Interviewer: How does a nanobody grip a largely helical surface that mixes greasy side chains with charged arginines? Our target is the ECF-subfamily sigma-24 subunit of RNA polymerase from Actinomycetes.

Target: MKVPAFPPDGSGFDAFVRQSAAGLLRLGNILTLDRAAAEDLAQETLIRVGLAWPRLRADGNPVGYAQRTMTNLFLNQRRRRRPVPIGTIPEIAREDTALAAVDSTATVRRILASLPPKQRAVIALRYVADLSDDEIGRLLDCAPATVRSQLSRGLSRLRATLTTEG

Starting nanobody: QVQLQESGGGLVQAGGSLRLSCVASGRASGDVLVVWFRQAPGKERKFVAAILFEITVYAESVKGRFTISRDNAKNTVHLQMNSLKPEDTAVYYCHSELLAYFGAYWGKGTQVTVSS

Predicted starting complex, target first:
Amino acid sequence: MKVPAFPPDGSGFDAFVRQSAAGLLRLGNILTLDRAAAEDLAQETLIRVGLAWPRLRADGNPVGYAQRTMTNLFLNQRRRRRPVPIGTIPEIAREDTALAAVDSTATVRRILASLPPKQRAVIALRYVADLSDDEIGRLLDCAPATVRSQLSRGLSRLRATLTTEG
Amino acid sequence: QVQLQESGGGLVQAGGSLRLSCVASGRASGDVLVVWFRQAPGKERKFVAAILFEITVYAESVKGRFTISRDNAKNTVHLQMNSLKPEDTAVYYCHSELLAYFGAYWGKGTQVTVSS
């Protein structure tokens, strides 16, 4: 059972995936704070890029489309009926301070988890994807001033949390 | 694999300055939390300074004297230490969390000795 991956106008998509997958996974990791969720998000993003590839190849901005697609998927998942405080409370609540002191990856996750999803998205787009205020504004359909405000509030929250934690 | 190497330690008189560097090799990037710790002989390890994105945080004992900074082009974090005191004598360690790859790493440390 063999299905052609893409029509002839899908040429170049494999190269795009090889060049972009690591960057998309990095973005997904910051958004979701969970490796498996980030991998799922990146895979769904690349499927949608692949379906749109004939058009994207002509327009010349598949990286921007992928970043927008991933960010919107993440923010839409947040708008589903999952209340923010859910975190599987009992099992996760047993995280020990001693383990956090030895394995500091839990520290960064905890600090970033303190951000509202929109602010975490703006920070991820700025510092992981290296986008400007203008580019983030176009991606999120908001004014650059709104981007700057969300960034400023997000960084202030990170500073407060980082200072308290250590 | 990411490897961390501290450098810049040494012997200096009180009031002097040193600049420590923590160089990351491999897949390190500017989306990394880097923390400097120090440990004096017979004492527990203590926080000195941290940098995450453009946020810097300092232990109260070093505020105004130490400055942490990042050079993303060289995958290097610096700790500029001014107005050094004998109580700053310790082995200084850099600790890095690679946010995008969920890794945590320690350097081997560099000795700083401040004589009176």

Designer: It has to cover the nonpolar patches without stranding charges. The structures and binding effects here may be plausible, but all are computed, not measured. Numbering is sequential, not an antibody scheme, and each candidate is compared with the reference, the best design so far.

Interviewer: What does L52T/E54K/A100V/F102V do?

Designer: The modelled interaction gets much weaker, and no reliable pose emerges. In the reference, CDR2's E54 hydrogen-bonds to target Y127, while CDR3's A100 and F102 rest against target R26 and R109. No single replacement can be blamed.

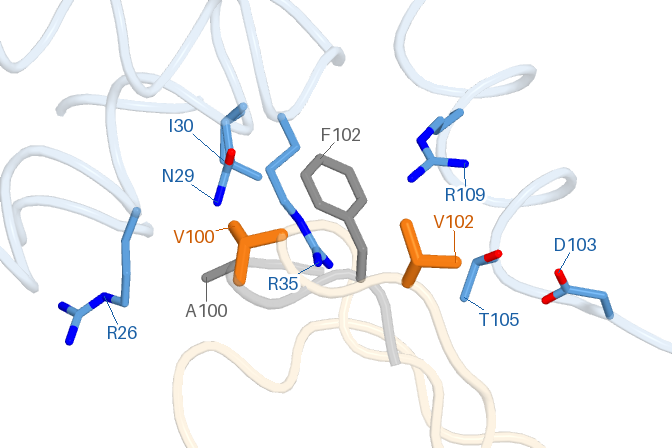
A100V/F102V laid onto the earlier pose near target R26 and R109, with old side chains gray, new ones orange and target residues blue. Here and below, any dashes link polar atoms that lie close in one sampled model; the description keeps to bonds found in a majority of the models.

Interviewer: And R27Q/E54S/F102K?

Designer: A predicted loss, with a shifted pose. S54 keeps the hydrogen bond to target Y127 but misses target L155, and K102 leaves target R109, perhaps through charge repulsion. CDR1's position 27 has no lasting contact either way.

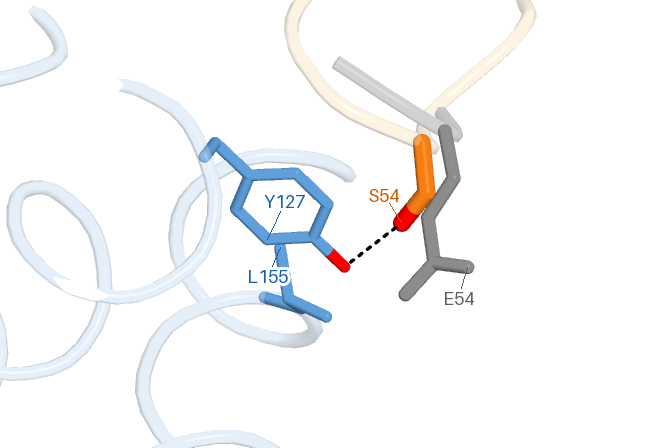
E54S beside target Y127 and L155.

Interviewer: What about L52F/F53Q/T56V/L99Y?

Designer: It is far less likely to bind, by the model, and cannot be placed reliably. CDR2's F53 normally nestles among target L112, I123, Y127 and L158. Polar glutamine probably suits that pocket poorly, though the other replacements may contribute.

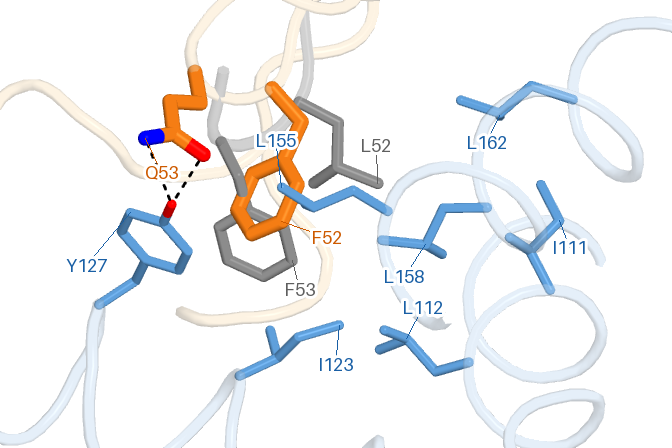
L52F/F53Q near target L112, I123 and Y127.

Interviewer: How does G30S/L33A/Y101E/F102L fare?

Designer: The modelled interaction gets stronger, making this the reference. In CDR3, E101 forms a salt bridge with target R26, and L102 spreads across target N29, L33, D34, R35 and R109. In CDR1, the smaller A33 still meets target V108, and S30 grazes target Y127. The pose shifts, and binder D31 also pairs with target R26. Charge pairing and closer fit plausibly share the credit.

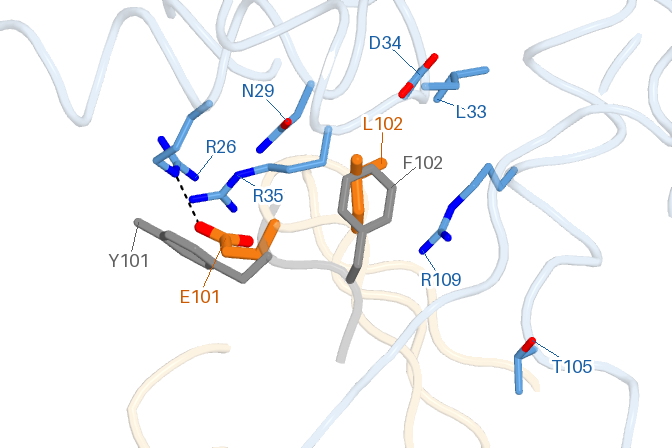
Y101E/F102L with target R26, R35 and R109.

Interviewer: What happens with L98N/L102F/Y105W, all in CDR3?

Designer: The predicted effect is negative. Restoring phenylalanine loses the packing and backbone hydrogen bond to target R109. Binder positions 98 and 105 make no steady contact, so leucine seems the better fit at 102, though indirect effects remain possible.

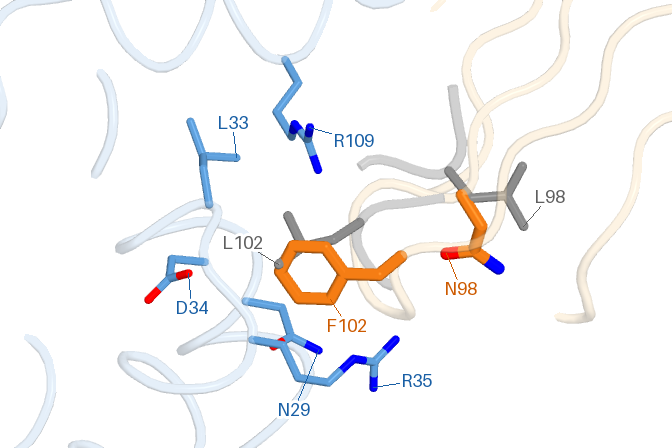
L98N/L102F with target N29, R35 and R109.

Interviewer: And D31T/F53V/L102I?

Designer: A large predicted loss, without a trustworthy pose. Threonine lacks the charge that pairs with target R26, valine probably underfills F53's pocket, and isoleucine branches closer to the backbone than leucine. Any could matter.

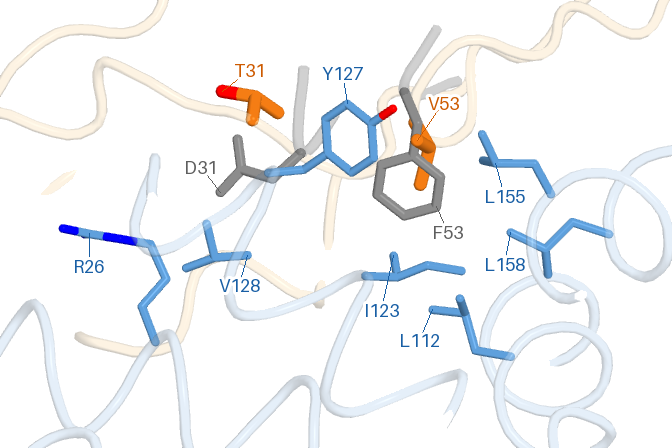
D31T/F53V near target R26, L112 and Y127.

Interviewer: How about S30N/I55H/H95T/Y105W?

Designer: It is predicted to be very damaging. Histidine replaces CDR2's aliphatic contact with target L155 and R159, and threonine replaces CDR3's contact with target T105. With no dependable pose, the cause stays open.

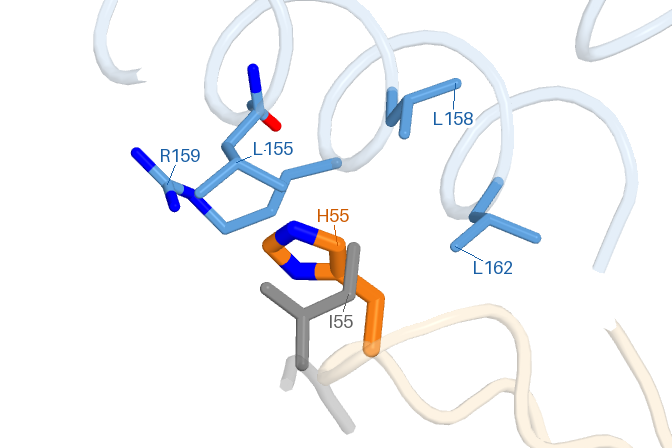
I55H beside target L155 and R159.

Interviewer: What does S30Q/I55Q/V57Y give?

Designer: Essentially no predicted change, so the reference stays. Q30 adds hydrogen bonds to target D130 and the Y127 backbone, and CDR2's Y57 reaches target L158. However, Q55 only brushes its partners, and binder E54 loses its bond to target Y127. These changes may cancel.

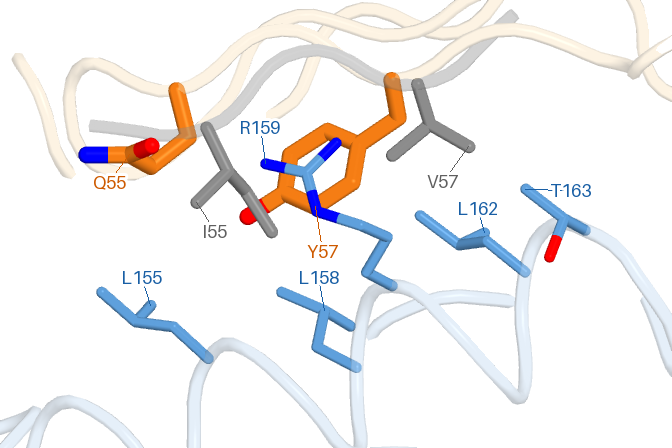
I55Q/V57Y along target L155, R159 and L162.

Interviewer: And E97D/L102N/A104P in CDR3?

Designer: The modelled interaction becomes far weaker, and the pose moves. E97 hydrogen-bonds to the target backbone at T107, V108 and R109; aspartate, equally charged but one carbon shorter, loses those bonds. N102 also surrenders nearly all of leucine's packing, while P104 settles against target T105.

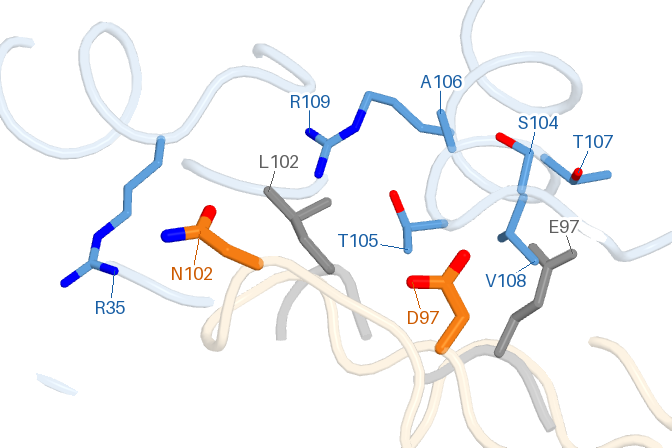
E97D/L102N near target R35, T107, V108 and R109.

Interviewer: What of S30P/L99F/A100Y/L102I?

Designer: The predicted effect is strongly negative. Although CDR3's F99 gains contacts, Y100 loses its backbone bond to target N29, I102 covers less surface, and binder D31 parts from target R26. Bulkier rings may disturb how the neighbouring loops sit.

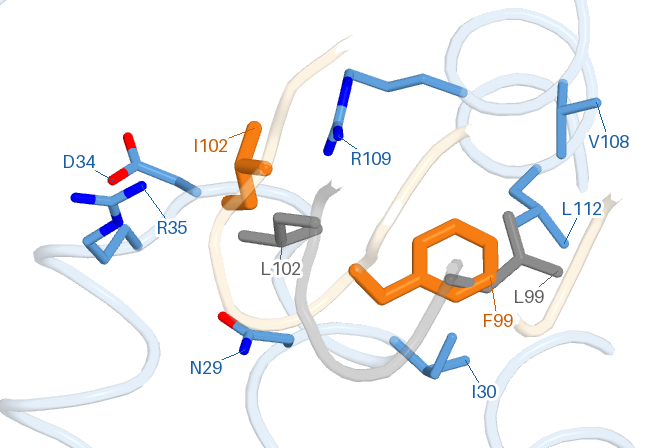
L99F/L102I with target I30, R35 and V108.

Interviewer: How about I55L/G103E/A104D?

Designer: A predicted gain, and this candidate becomes the reference. In CDR3, D104 forms a salt bridge with target R109, where alanine only grazed target T105. E103 loses glycine's backbone bond to that arginine, and L55 keeps isoleucine's partners, target L155 and R159. The new charge pair is a plausible cause, but it is not isolated.

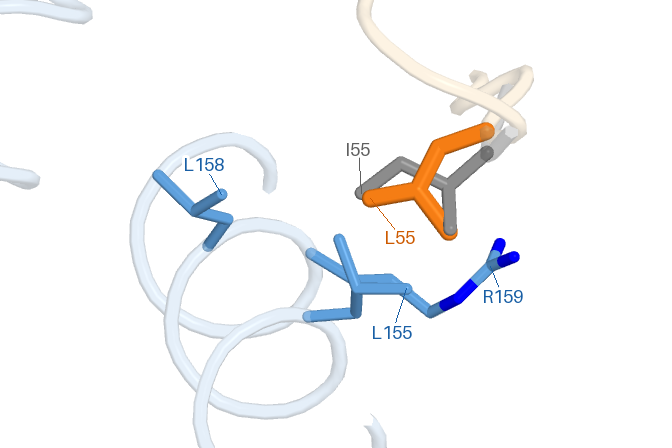
I55L beside target L155, L158 and R159.

Interviewer: And L52V/E54D/V57A in CDR2?

Designer: It is predicted to be tolerated, with no advantage, so the reference stands. All three shorter side chains lose some packing, but D54 still bonds to target Y127, and binder L55 gains target L158. These positions seem to allow trimming.

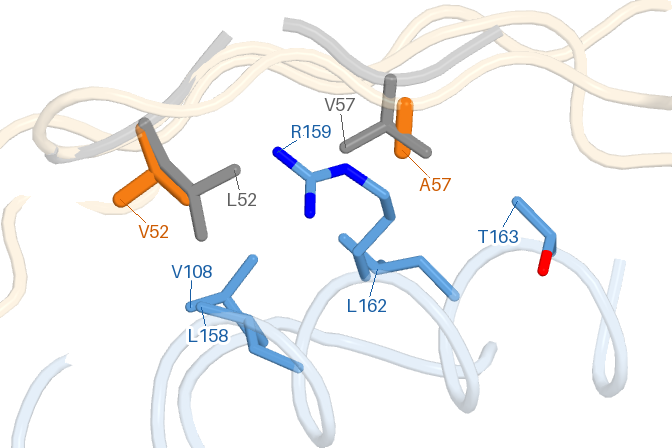
L52V/V57A near target V108, L158 and L162.

Interviewer: What comes of V57L/E97Y/E101R/D104E?

Designer: By the model, binding is much less likely. Y97 loses the bonds to the target backbone, R101 cannot pair with target R26, and E104 loses the bridge to target R109 despite keeping its charge. L57 retains its contacts. Geometry appears to matter alongside charge.

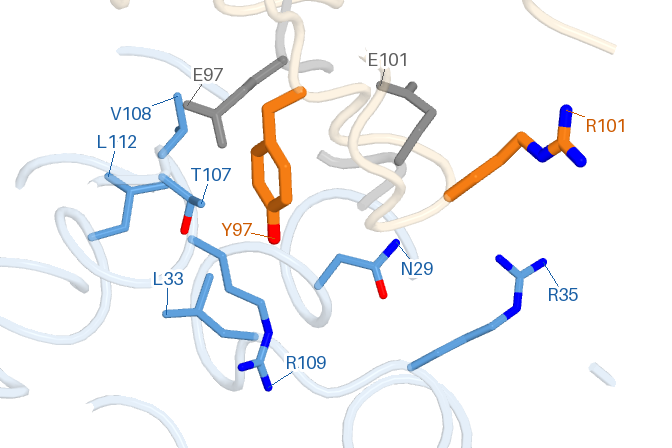
E97Y/E101R with target R35, V108 and R109.

Interviewer: And S30F/H95L/E97L/L99D?

Designer: The predicted loss is large, with a shifted pose. Leucine's side chain cannot make E97's hydrogen bonds, and D99 abandons target V108 and L112, presumably because burying a carboxylate there is costly. F30 and L95 find no steady partner.

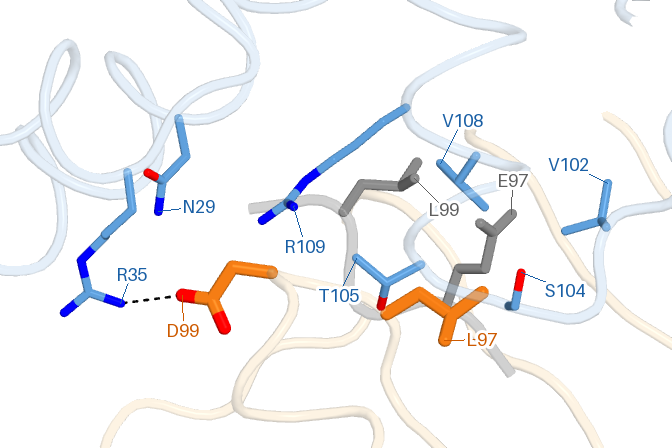
E97L/L99D near target N29, S104 and V108.

Interviewer: How does A50L/F53L/E103I do?

Designer: The modelled interaction weakens sharply. L53 retains only target Y127 from the whole pocket, and neighbouring binder E54 loses its hold on that tyrosine. L50 rests on target L162, while I103 stays peripheral. Hydrophobicity without the ring's shape looks insufficient at 53.

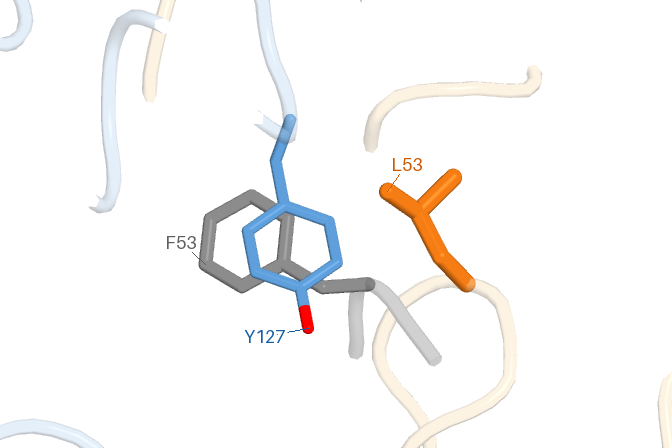
F53L beside target Y127, with the old binder laid onto the new pose.

Interviewer: What about S30R/F53Y/Y58G/L102F?

Designer: That is predicted to be highly damaging. Y53 likewise keeps only target Y127, suggesting its hydroxyl fits the pocket badly. R30 pairs with target D130 but approaches the like-charged target R26, and F102 loses leucine's backbone bonds. CDR2's position 58 remains marginal.

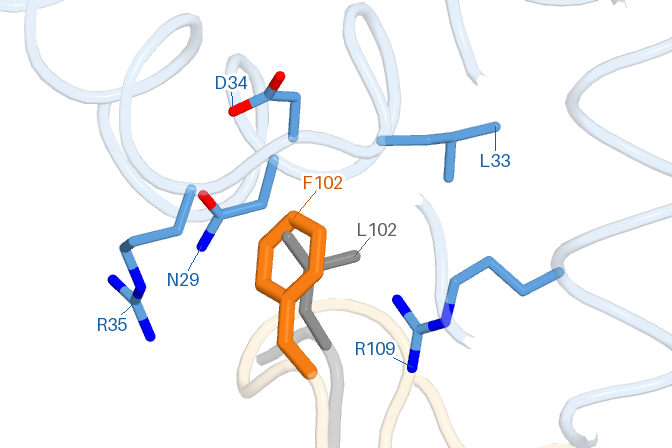
L102F among target N29, L33, D34, R35 and R109.

Interviewer: And D31Y/A50M/V57D/A100Q?

Designer: A strongly negative predicted effect. Y31 forfeits the salt bridge to target R26, D57 loses target R159, and Q100 loses target V128. M50 meets target L162, but the pose shifts and binder F53 slips off target L155.

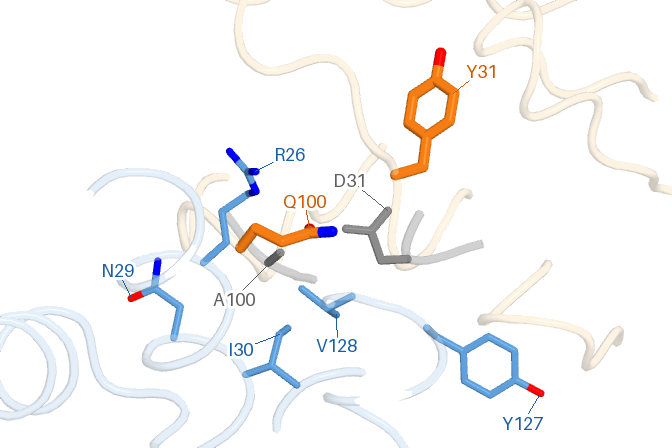
D31Y/A100Q near target R26, N29 and V128.

Interviewer: Which design is best overall?

Designer: The one carrying G30S/L33A/Y101E/F102L and I55L/G103E/A104D. It shows a large predicted gain over the start, with a confidently modelled interface.

Its sequence: QVQLQESGGGLVQAGGSLRLSCVASGRASSDVAVVWFRQAPGKERKFVAAILFELTVYAESVKGRFTISRDNAKNTVHLQMNSLKPEDTAVYYCHSELLAELEDYWGKGTQVTVSS

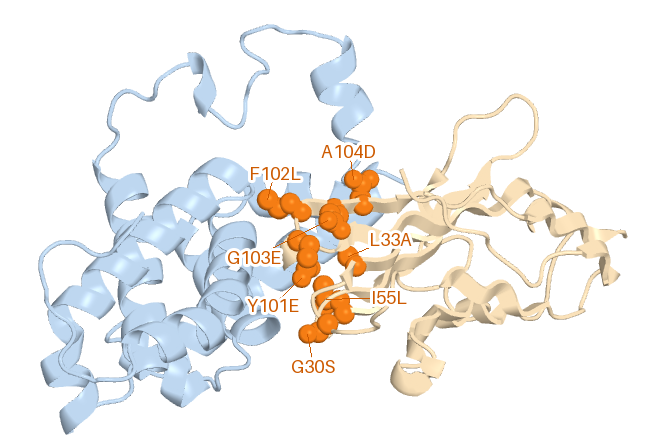
The final complex, target pale blue and binder pale orange, with side chains that differ from the start as orange spheres.

Interviewer: What does this target want from a binder?

Designer: The predictions favor phenylalanine at binder position 53, filling the pocket around target L112, I123 and Y127, and glutamate at 97, reaching the target backbone. They favor leucines at 99 and 102, a small residue at 100, and acids facing arginines: binder D31 and E101 for target R26, and binder D104 for target R109. Binder positions 52, 54, 55 and 57 seem more forgiving.

Because replacements come in groups, these preferences are inferences. They argue against shrinking F53 or making it polar, shortening E97 or removing its carboxylate, crowding 99 and 100 with rings, and removing or reversing the paired charges.